Scientist: The target is dephospho-CoA kinase from a Flavobacteriaceae bacterium, the enzyme that completes coenzyme A synthesis. Where does our minibinder sit?

Colleague: On a broad surface of helices, loops and strands, with both hydrophobic and charged patches. Every structure and binding outcome here is computed, not measured.

Scientist: The target sequence is MKIVALTGGIGSGKTSILNLFKKNKINCFNSDLIAKKLMNNDLKDKIKNLFGSNIYKKGKLNTKEISKIVFNDKEKLSLINSLVHPEVRSEFKDFIKKNKKDKFIVYETALLFETGFYEKCDFIILVIAPFQKRIHRIIKRDNLLKSDIIKRINNQWPDEKKVDLSDYILNNDNWKETLLEFDKLFNKLIKAY

The starting binder, our first reference, is MSALRRLMRALRGRIPESEEEARRIKAYRRERAEEIRRELVAQGKFPEGRPSPVAYELGIPAA

Predicted structure:
């Protein structure tokens, strides 16, 4: 079984591409979503023990507050990483077992190169988009200030560095053109794997 | 442009046809990614270490 990685910076639209794979009946693993679900469910009590119960509001992790705490406390950042990362890996191992007859699966993660997970992958798709379109998409989606969005973009490796490391670059600028390019990519993957 | 970078550019958009091609791409990717990581850390832009998906969800620097 081959692991096809799908990565891209915030606002690139990588999850829209993941959904195209899903529509084509490919089993997909969204590691960012799994991490979020784990922090709000299975790992909630352990995270409360590290940060206090006040870090949750209405049953959901207050990501702004926890970000402030770990920004100034490298030890607490290391502790929450040590809680979450093994559990995401465990979820992925179970996903692989469930789908072991598949020719390939798609693994979505924003931090593919930053985490080192690219070493486990057989083919890497980088989704890029124009900077202003990324900003616009995030404003509409998350209602964040432009300054906050730029900070999030700067917390990832620049796309320029990732292009050299990727097997396929998918430009998500014009959706109609993106769909045509996806169809070409998908046909290549089906024929090879 | 280095020979390895030229090789990666030549193979972009194609799926490796052999195990040897796949190994060469992975070796290039590993070496180049480590160069990039060290450069970004040395510039003070990113900390040492490897993050989990937590860093993305929390909106903090990856590492």
């Amino acid at each position: 079984m081959k692991i096809v990685a799908l990565t891209g910076g915030i606002g690139s639209g990588k999850t829209s591409i993941l959904n195209l794979f899903k529509k084509n009946k490919i089993n997909c693993f969204n590691s960012d979503l799994i991490a979020k679900k784990l922090m709000n469910n299975d790992l909630k009590d352990k995270i409360k023990n590290l940060f206090g119960s006040n870090i949750y509001k209405k049953g959901k992790l207050n990501t702004k507050e926890i970000s402030k705490i770990v920004f100034n406390d490298k030890e607490k950042l290391s502790l929450i990483n040590s809680l979450v990362h093994p559990e995401v890996r465990s979820e992925f191992k179970d996903f692989i077992k469930k789908n072991k007859k598949d020719k390939f699966i798609v693994y979505e993660t924003a931090l593919l190169f930053e985490t080192g997970f690219y070493e486990k992958c057989d083919f890497i798709i980088l989704v890029i988009a124009p900077f202003q379109k990324r900003i616009h998409r995030i404003i509409k989606r998350d209602n964040l200030l432009k300054s906050d969005i730029i900070k999030r973009i700067n917390n990832q490796w620049p796309d320029e560095k990732k292009v050299d490391l990727s097997d396929y670059i998918l430009n998500n600028d014009n959706w109609k053109e993106t769909l045509l390019e996806f169809d070409k990519l998908f046909n290549k993957l089906i024929k090879a794997y | 442009m280095s020979a390895l970078r030229r090789l990666m550019r030549a193979l972009r958009g194609r799926i490796p046809e052999s195990e040897e091609e796949a190994r060469r791409i992975k070796a290039y990717r590993r070496e180049r990614a480590e160069e990039i990581r060290r450069e970004l850390v040395a510039q003070g832009k990113f900390p040492e270490g490897r993050p989990s998906p937590v860093a993305y969800e929390l909106g903090i620097p990856a590492a």

What does K26M+I36W+S52F do to the binder?

Colleague: That mutant is predicted to bind more weakly. K26 gives up its salt bridge to the target's D122, and W36 loses isoleucine's packing against target W157 and L165. F52 cannot make serine's hydrogen bond to target N81. The pose also shifts, so no single change can be blamed.

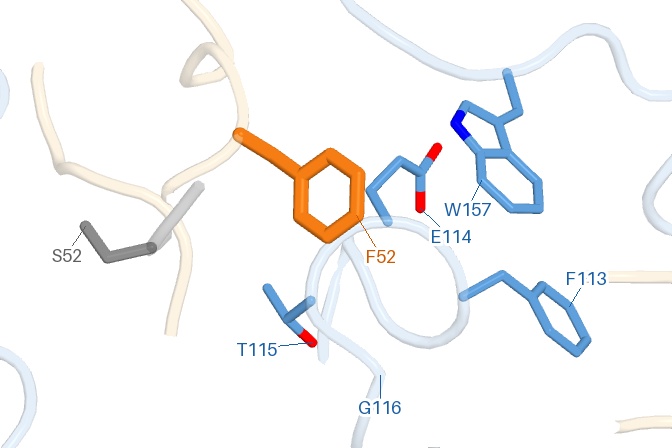
S52F near target E114, T115 and W157, with the old binder laid onto the new pose; old side chains are gray, new ones orange and target residues blue. In every panel, a dashed line is a polar contact in that particular model; a bond that most other predictions lack is treated as absent in the text.

Scientist: And M8S+A33P+Y56Q?

Colleague: Predicted binding is much weaker. Q56 keeps most of tyrosine's neighbors but loses the hydrogen bond to target K14, while binder I15 slips off target F123, K188 and L189. Proline at 33 may distort the second helix.

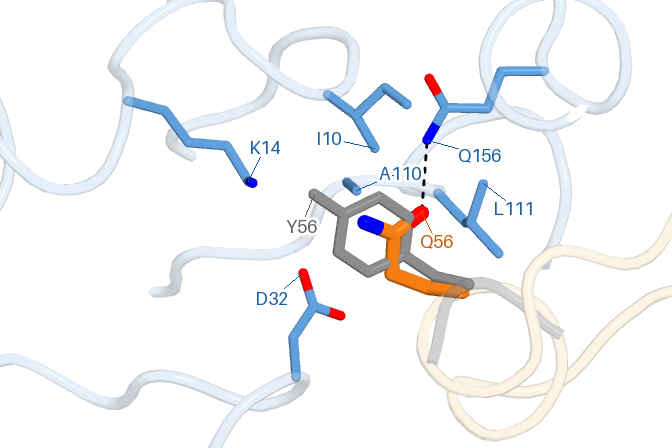
Y56Q with target K14, D32, L111 and Q156.

Scientist: What about K26A+R29W+A55Y?

Colleague: It is expected to bind far more weakly, and no reliable pose emerges. In the reference, R29 lies against target Y118, I124 and L165 and pairs with D167. Tryptophan cannot supply that charge, and alanine cannot bridge to target D122, but those explanations are inferences.

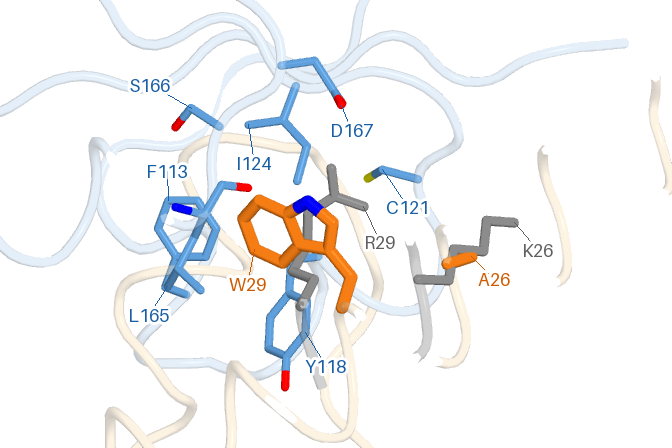
R29W and K26A near target Y118, L165 and D167, with the mutant laid onto the earlier pose.

Scientist: How does R29S+S52Y+I60H fare?

Colleague: The prediction is weaker binding, with a shifted pose. Serine is too short to replace R29's packing and salt bridge, and H60 leaves target S67 and L77. Y52 still hydrogen bonds to target N81, through a backbone contact.

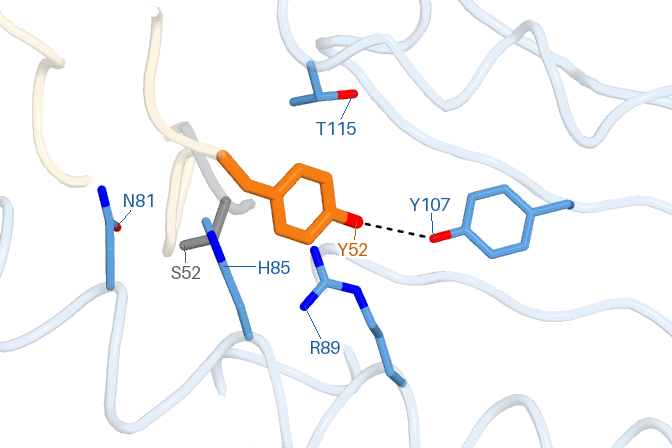
S52Y with target N81, H85 and T115.

Scientist: Take R5V+P51Q+I60V.

Colleague: Predicted binding is about the same. Q51 adds hydrogen bonds to the target backbone at E114 and N155, and V60 adds packing against target V70 and F71. Binder M8 loses its contacts, perhaps offsetting those gains. The reference stands.

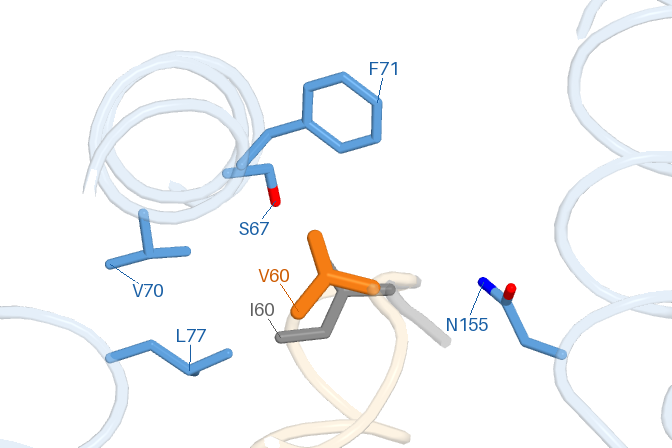
I60V with target S67, V70, F71 and L77.

Scientist: What comes of M8H+E21Q+P53I?

Colleague: This one is predicted to bind more tightly and becomes the reference. Where methionine only packed, H8 hydrogen bonds to the backbone of target S166, and binder Y28 gains a bond to the backbone of target D164. Q21 has no lasting contact and I53 only grazes the target, though either could affect the binder's shape.

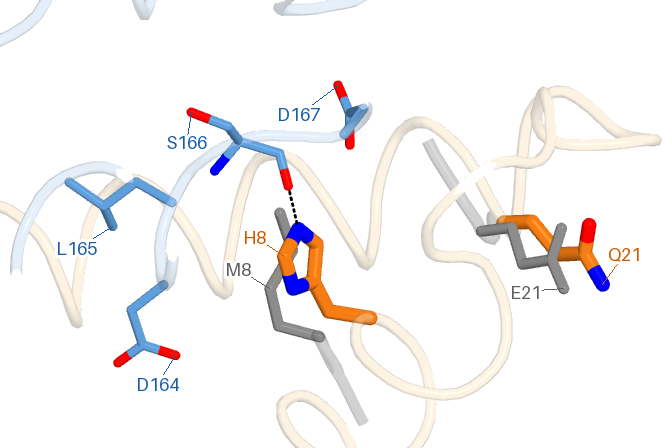
M8H and E21Q with target D164 through D167.

Scientist: And Y28F+R32K+E57D on that reference?

Colleague: Modelled binding is weaker. F28 lacks the hydroxyl that bonded to target D164, and K32 loses arginine's salt bridge to the same residue. D57, like the glutamate before it, puts negative charge beside target D32.

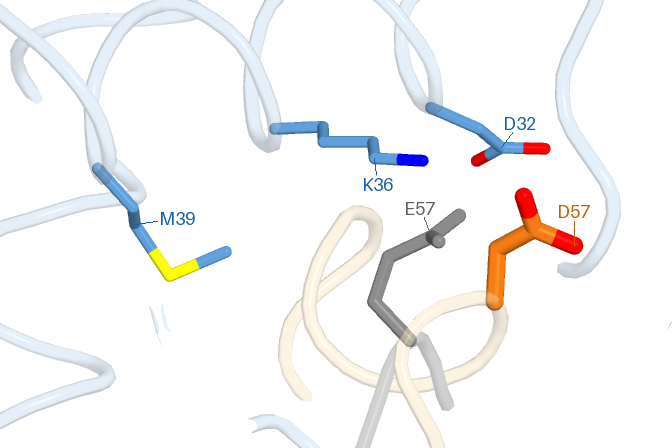
E57D with target D32, K36 and M39.

Scientist: What happens with R12K+P51I+V54F?

Colleague: Predicted binding hardly moves, so the reference stays. K12 still bonds to the target backbone at V163, and I51 stays against target E114. F54 keeps valine's contacts with target I80 and V84 and reaches M39, suggesting there is room for a larger hydrophobic group.

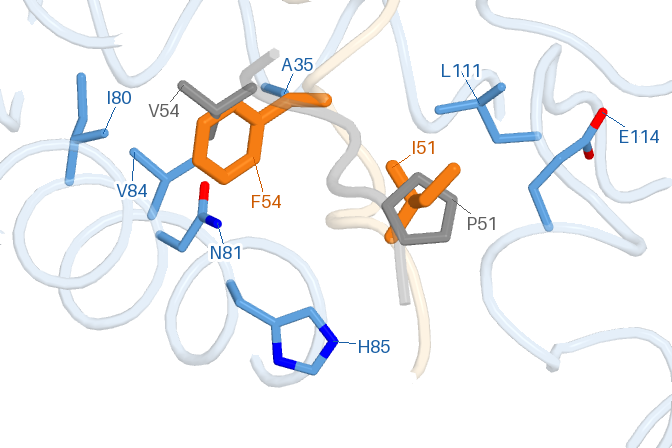
V54F and P51I with target I80, V84 and E114.

Scientist: How about I15V+R32L+R37L?

Colleague: We should expect weaker binding. Valine, a carbon smaller than isoleucine, no longer reaches target K188 and L189. L32 cannot form the salt bridge to target D164, while L37 rests on target W157 as arginine did.

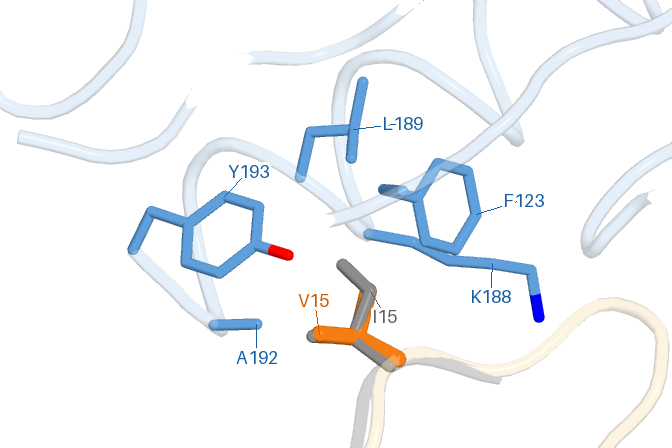
I15V with target F123, K188, L189, A192 and Y193.

Scientist: Consider R9Q+R30P+L58G.

Colleague: Binding is predicted to be far weaker, and the model settles on no trustworthy pose. Glycine removes the side chain that lay against target T63 and I66, and proline removes R30's salt bridge to target E119. Both also tend to destabilize helices, so the fold may suffer.

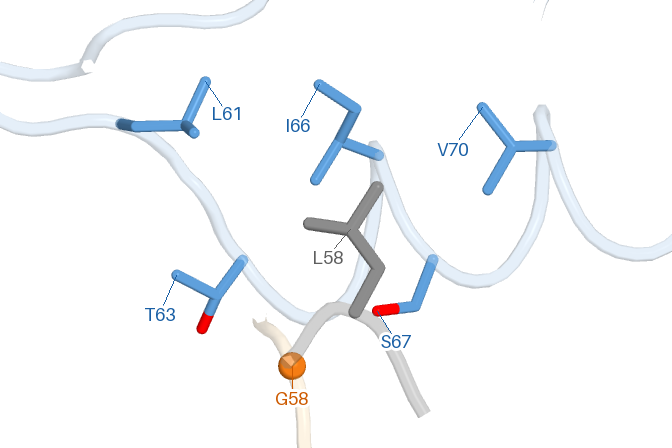
L58G with target T63, I66 and S67.

Scientist: What does R12L+G13Y+R30L give?

Colleague: Tighter predicted binding, making it the new reference. Y13 preserves glycine's backbone bonds to target D167 and K188, and its ring adds packing on Y168 and I169, a plausible source of the gain. L12 trades a hydrogen bond for packing on target D167. L30 still touches target E119, so the salt bridge there appears dispensable.

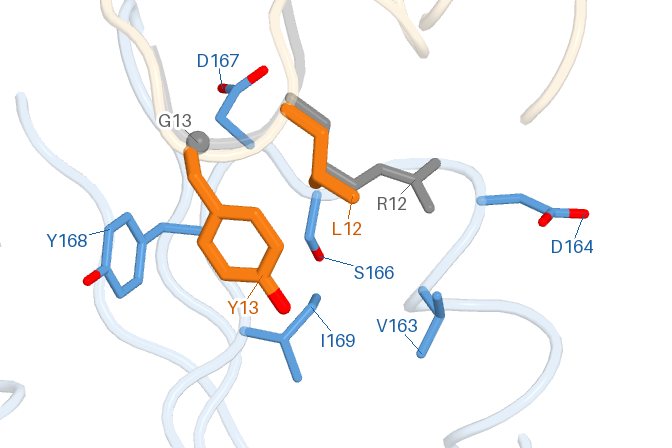
G13Y and R12L with target D167, Y168 and I169.

Scientist: And R14Q+I15Q+R29I?

Colleague: That mutant is predicted to bind much more weakly. Polar Q15 retains only A192 from the largely hydrophobic target patch that includes F123, L189 and Y193. I29 touches target L165 but loses arginine's other packing and its polar bonds. Position 14 makes little contact either way.

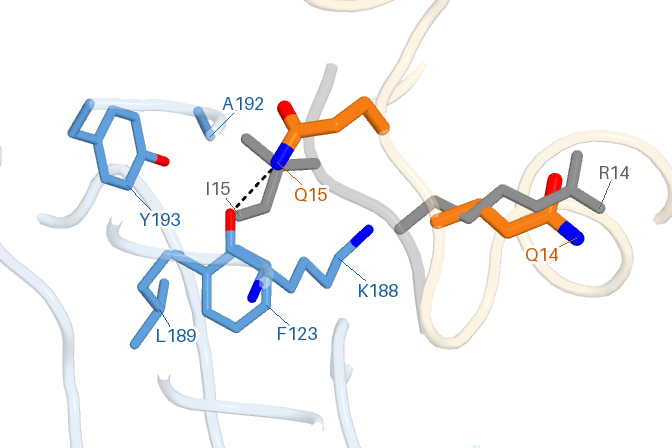
I15Q and R14Q with target F123, L189, A192 and Y193.

Scientist: Where does R37K+Y56F+L58F land?

Colleague: It is computed to bind more weakly, although F56 and F58 both touch more of the target and K37 stays on target W157. Binder R50 loses its hold on target E114 and T115, and binder E19 its salt bridge to target K2. The changed residues' own contacts don't explain the result.

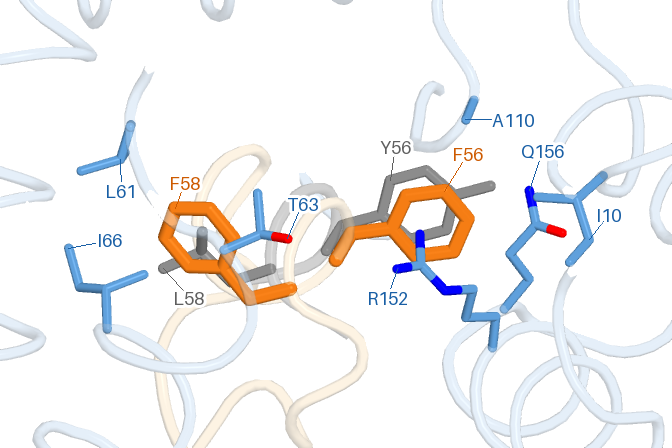
Y56F and L58F with target I10, L61, T63, I66 and Q156.

Scientist: What about R24L+I25V+E57L?

Colleague: Predicted binding tightens, and this becomes the reference. L57 removes the negative charge beside target D32 and packs against target K36. Relief of repulsion is a reasonable inference, since aspartate kept that charge in a mutant predicted to be weaker. L24 and V25 make little or no contact, but their effects aren't separated.

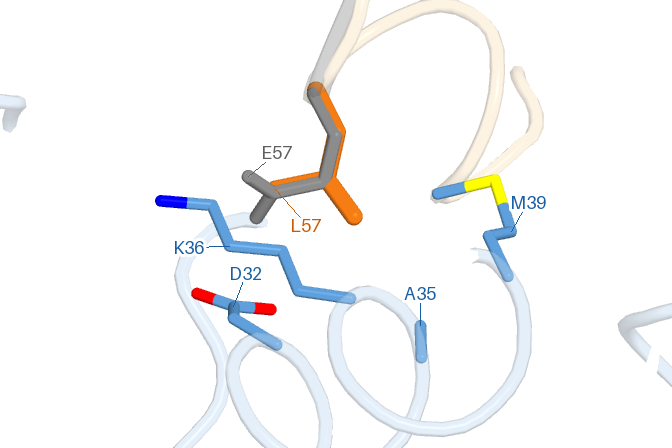
E57L with target D32, A35, K36 and M39.

Scientist: How does R50M+G59L+I60M compare?

Colleague: It is expected to bind more weakly. M50 leaves target T115, and M60 loses both the packing on target V70 and the backbone bond to N155. L59 gains contact with target R152, but replacing a flexible glycine may strain this loop.

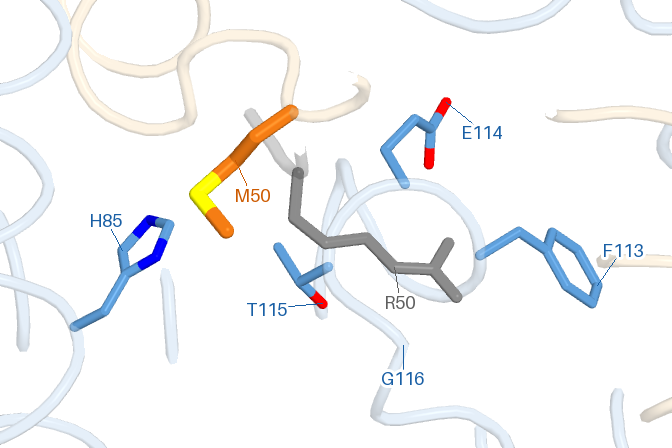
R50M with target E114, T115 and G116.

Scientist: And H8N+Y28L+P61T?

Colleague: The prediction is much weaker binding. N8 and L28 lose the hydrogen bonds to the target backbone at S166 and D164, apparently loosening that edge of the interface. T61 also gives up proline's packing against target F71.

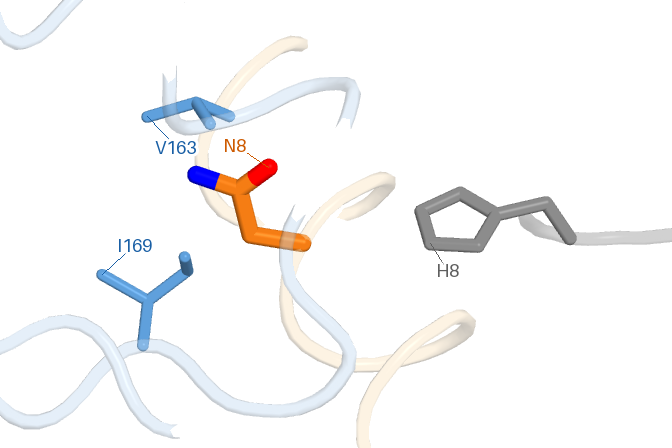
H8N near target V163 and I169, with the old binder laid onto the new pose.

Scientist: Which design is best overall?

Colleague: The one carrying M8H+E21Q+P53I, R12L+G13Y+R30L and R24L+I25V+E57L. It is predicted to bind far more tightly than the start, with a confidently modelled interface.

Its sequence is MSALRRLHRALLYRIPESEEQARLVKAYRLERAEEIRRELVAQGKFPEGRPSIVAYLLGIPAA

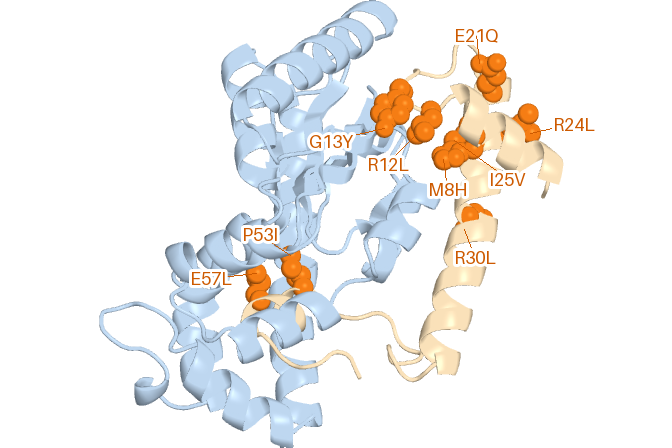
The final complex, with the target pale blue, the binder pale orange and side chains that differ from the start as orange spheres.

Scientist: So what does this target want from a binder?

Colleague: Changes always come in groups here, so individual preferences are inferred. The predictions favor isoleucine at binder position 15, filling the target patch around F123 and L189, and tyrosine at 13, covering Y168 and I169. They favor arginine at 29, whose long chain packs while its charge meets target D167. Binder K26 and R32 supply salt bridges to target D122 and D164, and H8 and Y28 bond to the backbone nearby.

Further along, they favor binder I36, L40 and F46 against target W157, serine at 52 beside target N81, and Y56 against target A110 and L111. Leucine suits both 57, near target K36, and 58, against target T63 and I66. Positions 12, 51 and 54 seem tolerant, and 60 accepts isoleucine or valine.

The predictions argue against acidic residues at 57, smaller or polar ones at 15, replacing R29, and putting proline or glycine into the helices. Extra contacts alone do not ensure tighter predicted binding.